# Mutational analysis of a minibinder against a MoaD/ThiS family protein

The target was a MoaD/ThiS family protein from Micrococcales, one of a group of small sulfur carriers with a ubiquitin-like fold.

Target sequence: MTSRPSGTALTSVNVTVRYWASARAVAGCDSERLDVHAGVNVGVQVGGAQIGSENVGSVNVGDVLAAAAAAHTGLSVVLDVSTILLDGRAVTASEPLTEGAILEVLPPFAGG

The starting design was a helical minibinder of 77 residues: DIIDNLEAFADDMDPYYPEERKELDKIIAALKSGSPDAKRKFRRAWRKLRRALRSHGLTGFIEYIDEQFEALERLLQ

The site on the target combined a strand surface bearing R18, W20, T83, L85, E104 and L106 with the neighbouring A21 and R24 and the C-terminal tail, which included P107, P108 and F109. The binder faced it through helices 1 and 4.

All structures, and all judgements of whether a mutation strengthened, weakened or preserved binding, were computed rather than measured. Each mutant was compared with its parent, the best design up to that point.

## 1. L6→Y

The L6→Y mutation in helix 1 was expected to reduce affinity. Tyrosine still lay against target F109, as leucine had, but binder I2 lost contact with target A110, and binder D12 stopped packing against target R24. The larger ring may have displaced the helix, and leucine was retained.

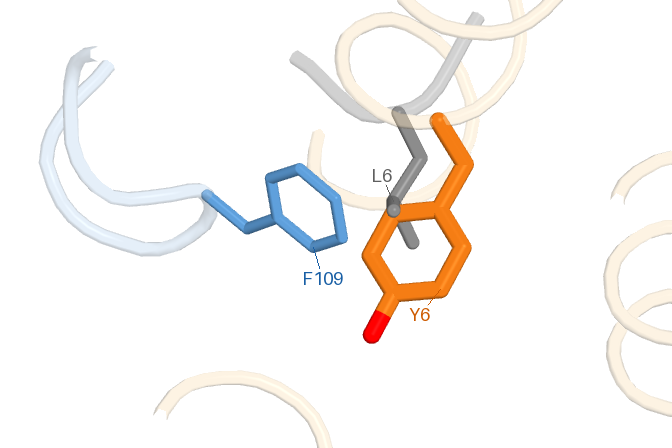
L6→Y beside target F109, with the old side chain in gray, the new one in orange and the target in blue. Dashes in these pictures mark polar contacts in a single prediction; the text counts only contacts that most of the models share.

## 2. F61→Y

In helix 4, F61→Y was expected to reduce affinity and was discarded. Phenylalanine rested on target W20, L85 and L106, whereas tyrosine gave up L106 and hydrogen-bonded to target E104. Among other shifts, binder F9 lost target A21 and L106. The new polar bond apparently did not compensate for the disturbed hydrophobic packing.

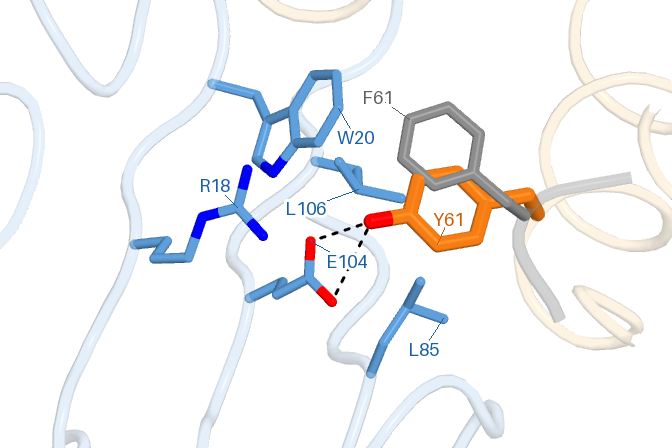
F61→Y among target R18, W20, L85, E104 and L106.

## 3. Y16→E

Y16→E, at the end of helix 1, was expected to enhance affinity, and this mutant became the parent. Tyrosine had leaned on target R18 and W20; glutamate instead formed a salt bridge with R18. Binder I65 also reached target F109, while binder F9 and Y17 lost target A21 and W20, respectively. Pairing the arginine's charge was probably worth more than covering it with a ring.

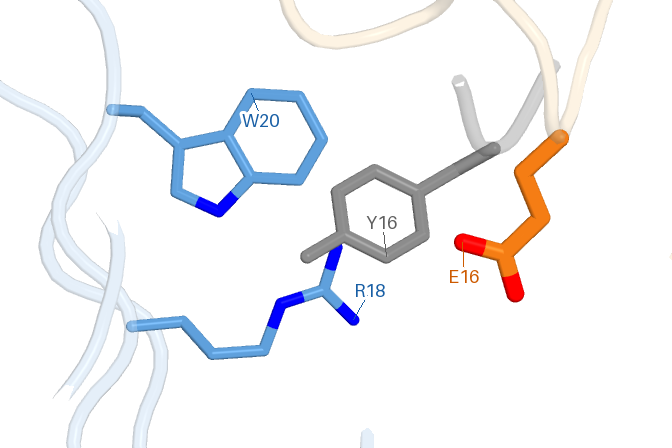
Y16→E with target R18 and W20.

## 4. F9→A

Truncation in helix 1 by F9→A was expected to reduce affinity greatly. In the parent, the phenyl ring bridged target W20 and F109, linking the strand surface to the tail. The mutant could not be placed reliably on the target, so a cavity left by alanine was only a plausible explanation. F9 was kept.

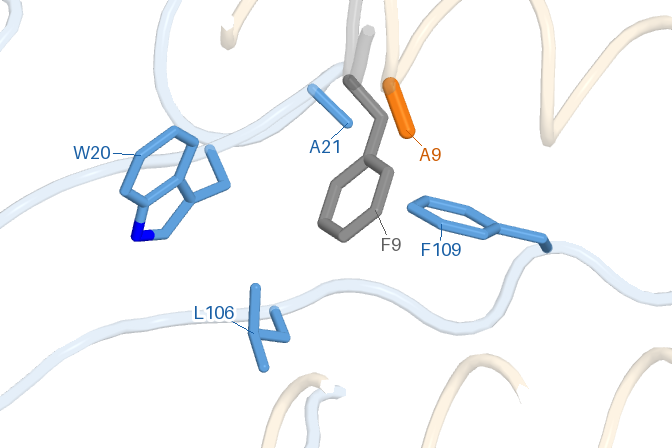
F9→A with target W20, A21, L106 and F109.

## 5. M13→W

With M13→W in helix 1, affinity was expected to stay about the same, and the parent stood. Both side chains touched target W20, although binder I65 lost target F109 in the mutant. The indole found no additional partner, suggesting that extra bulk had little to offer here.

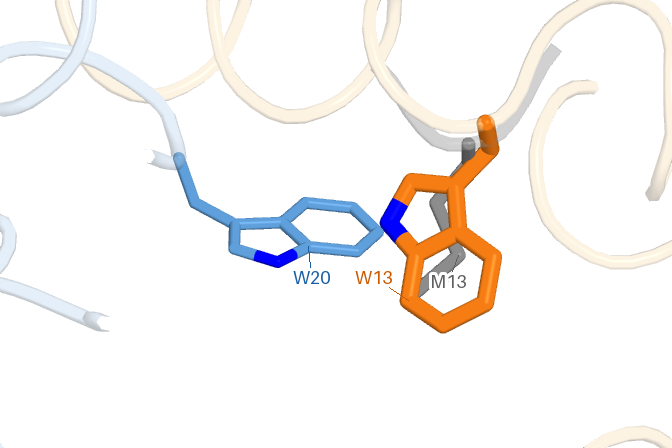
M13→W next to target W20.

## 6. L6→V

The helix 1 mutation L6→V was expected to enhance affinity and was carried forward with E16. Valine preserved the contact with target F109, and binder L72 came into contact with the same ring. Together with the tyrosine result, this suggested that a compact side chain at position 6 let the two helices close more comfortably around F109.

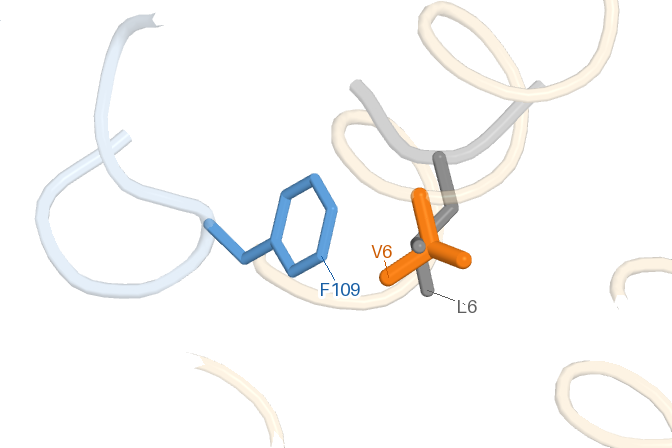
L6→V next to target F109.

## 7. Q68→R

Q68→R in helix 4 was expected to reduce affinity sharply and was rejected. Glutamine lay along target P108 and F109 and hydrogen-bonded to the F109 backbone. Arginine kept the packing but bonded to target T83 instead, and binder L72 lost F109. The neutral amide was probably better suited to holding the tail's main chain than the longer, charged group.

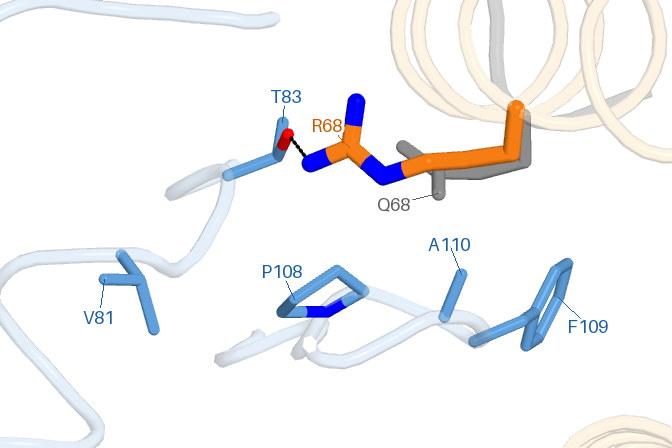
Q68→R among target V81, T83, P108, F109 and A110.

## 8. R21→K

The exchange R21→K in binder helix 2 was expected to leave affinity essentially unchanged. Neither residue made a lasting contact with the target, and the positive charge was conserved, consistent with a neutral result. The mutation was not adopted.

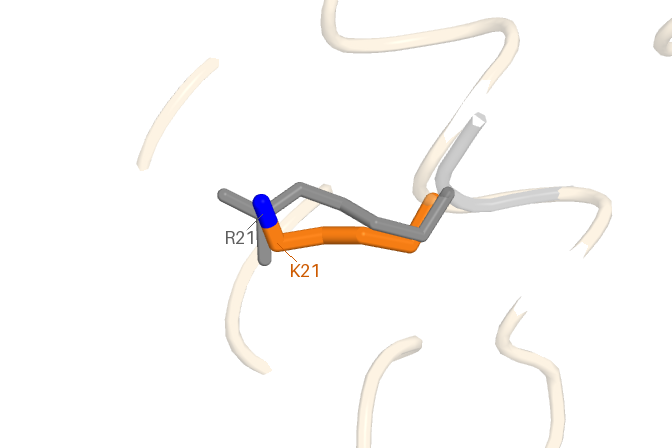
R21→K, with no target residue near enough to be drawn.

## 9. L72→M

For L72→M in helix 4, little change in affinity was expected, and leucine remained. Methionine met target F109 just as leucine had, so this position seemed to accept either of these similarly sized hydrophobic side chains.

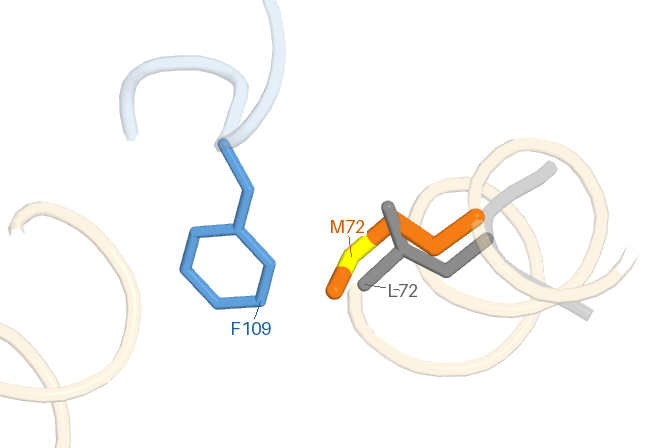
L72→M beside target F109.

## 10. D12→E

D12→E in helix 1 was expected to reduce affinity. Aspartate packed against target W20, hydrogen-bonded to the backbone of target A21 and formed a salt bridge with target R24. Glutamate preserved all of these and added packing against R24, so the contacts did not explain the loss. The longer chain may have been costlier to hold in place; aspartate was retained.

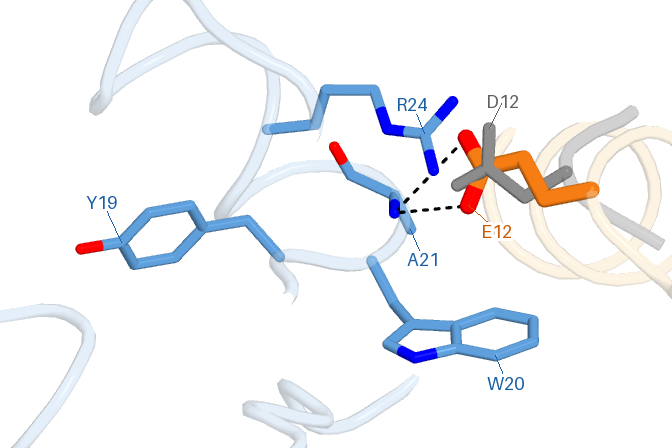
D12→E with target Y19, W20, A21 and R24.

## 11. V6→I/Y64→R/E67→V/Q68→I

The combination V6→I/Y64→R/E67→V/Q68→I was expected to reduce affinity severely and was set aside. In the parent, V6 of helix 1 touched target F109, while E67 of helix 4 only grazed target T83. Binder Y64 covered target T83, L106, P107 and F109, and Y64 and Q68 hydrogen-bonded to the target backbone at P107 and F109, respectively.

No dependable bound arrangement emerged for the mutant. Removing the phenol and amide that held the tail was a likely cause, but no single mutation could be blamed.

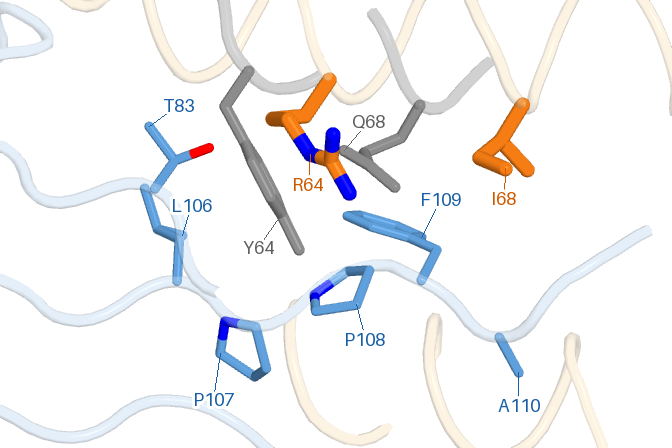
Y64→R/Q68→I with target T83, L106, P107, P108, F109 and A110.

## 12. F9→H

For F9→H in helix 1, a large reduction in affinity was expected, and the parent was kept. Histidine still contacted target W20 and F109, gained target A21 and hydrogen-bonded to the backbone of target P107. However, it lost target L106, and binder F61 lost target E104. Burying a smaller, polar ring in this hydrophobic patch probably cost more than the hydrogen bond returned.

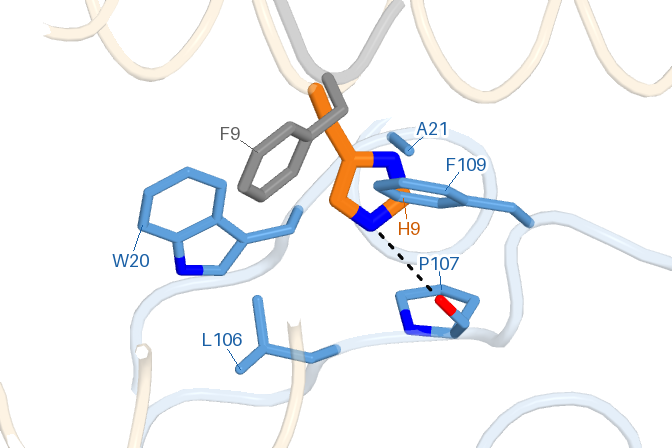
F9→H among target W20, A21, L106, P107 and F109.

## 13. D1→S/I2→L/P15→K/S35→G

Together, D1→S/I2→L/P15→K/S35→G were expected to enhance affinity, and all passed into the new parent. In helix 1, L2 rested on target F109, whereas I2 had touched target A110. P15 had lacked a stable partner, but K15 formed a salt bridge with target D30, despite lying near the like charge of target R24. The backbone of binder A8 gained a hydrogen bond to R24, and binder I65 lost F109.

Binder loop positions 1 and 35 made no persistent target contact before or after. The new packing and charge pairing may both have helped, as might removing a helical proline, but their contributions were not separated.

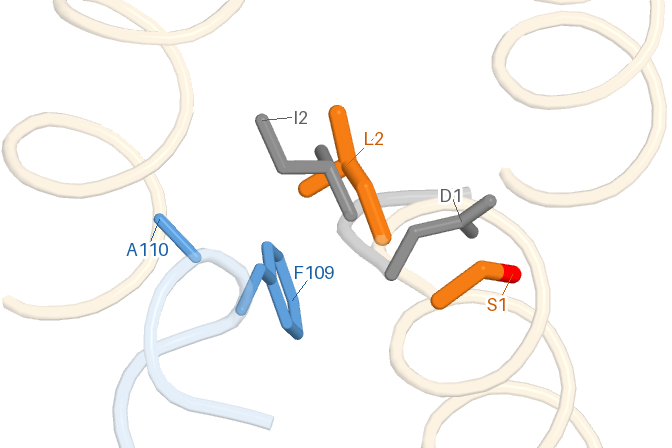
D1→S/I2→L with target F109 and A110.

## 14. E63→K

The charge reversal E63→K in helix 4 was expected to have little effect on affinity and was not carried forward. Either side chain merely brushed target A90, which suggested that charge mattered little at this edge of the interface.

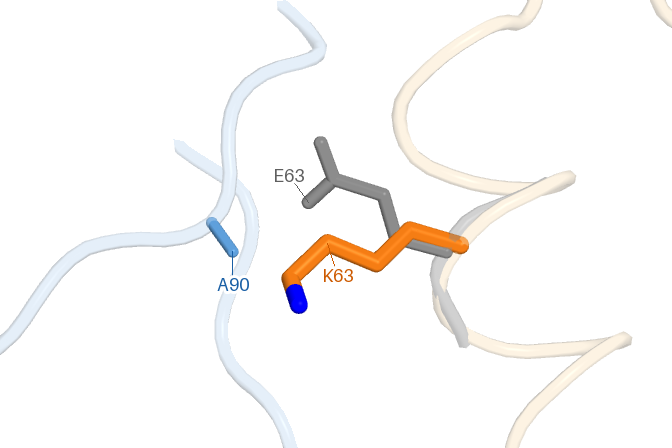
E63→K near target A90.

## 15. N5→L/A8→L/F9→Y/Y64→W

The mutant N5→L/A8→L/F9→Y/Y64→W was expected to show greatly reduced affinity and was discarded. In helix 1, L5 and L8 still touched target F109 and A21, respectively, but the hydrogen bonds from N5 to the F109 backbone and from the A8 backbone to target R24 disappeared. Binder Y9 kept target W20 and F109, added A21 and bonded to the backbone of target P107.

In helix 4, W64 lost the packing and hydrogen bond that tyrosine had made with P107. Binder K15 and F61 also parted from target D30 and E104, respectively. The depleted polar network offered a plausible explanation, although no mutation was tested alone.

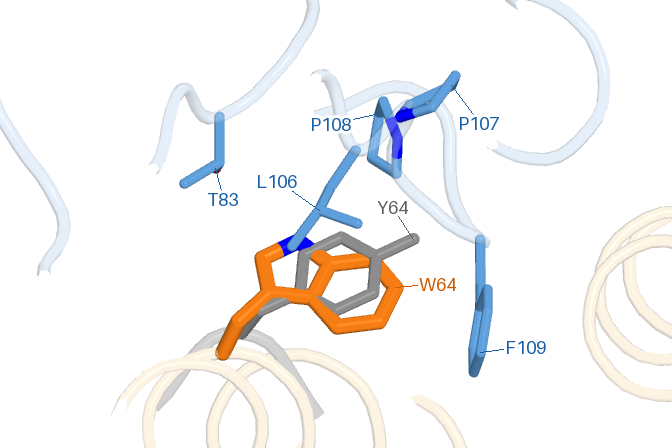
Y64→W among target T83, L106, P107, P108 and F109.

## 16. F9→V

F9→V in helix 1 was expected to reduce affinity markedly, so phenylalanine stayed. Valine still reached target W20 and F109, but target R24 lost its hydrogen bond with binder A8, its packing with binder D12 and its proximity to binder K15. As with alanine and histidine, the replacement probably could not supply the broad nonpolar surface of a phenyl ring.

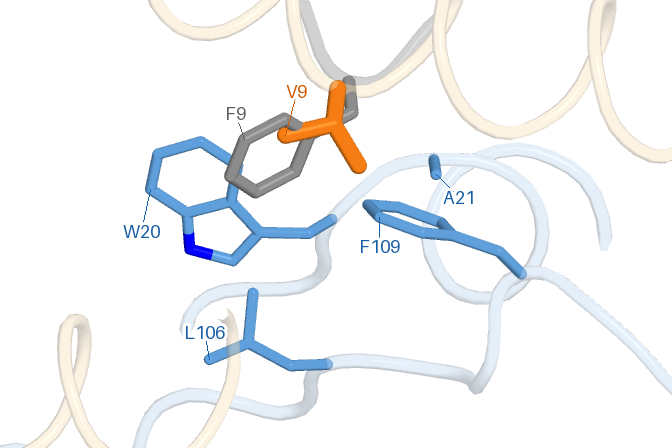
F9→V with target W20, A21, L106 and F109.

## The final design and the target's preferences

The best design was mutant 13, which carried D1→S/I2→L/L6→V/P15→K/Y16→E/S35→G relative to the start. These mutations together were expected to enhance affinity greatly, and the interface was predicted with confidence.

Final sequence: SLIDNVEAFADDMDKEYPEERKELDKIIAALKSGGPDAKRKFRRAWRKLRRALRSHGLTGFIEYIDEQFEALERLLQ

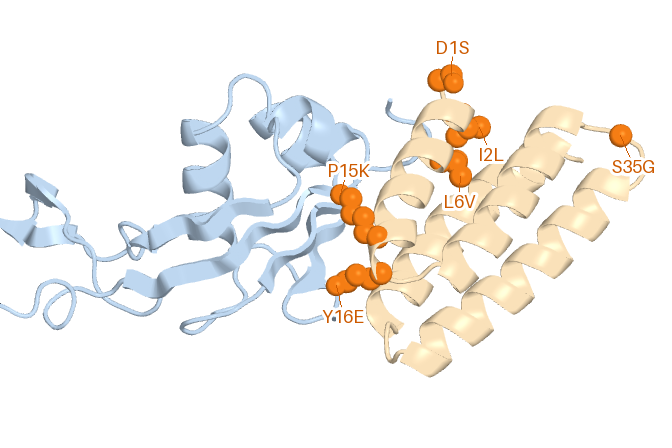
The final complex, with the target in pale blue, the binder in pale orange and side chains that differ from the start as orange spheres.

The predictions favored a hydrophobic centre, with binder F9 spanning target W20 and F109, and binder F61 covering target W20, L85 and L106. Binder L2, F69 and a compact V6 surrounded F109, while binder N5, Y64 and Q68 offered amide or phenol groups to the tail's backbone. Along the charged rim, the models preferred a short acid at binder position 12 for target R24 and glutamate at 16 for target R18; lysine at 15, facing target D30, was supported only in combination.

The substitutions tried at binder positions 13, 21, 63 and 72 made little predicted difference. The predictions argued against tyrosine at 6 or 61, a longer acid at 12 and, most strongly, a smaller or more polar residue at 9, arginine at 68, or combinations that removed side chains bonded to the tail's backbone.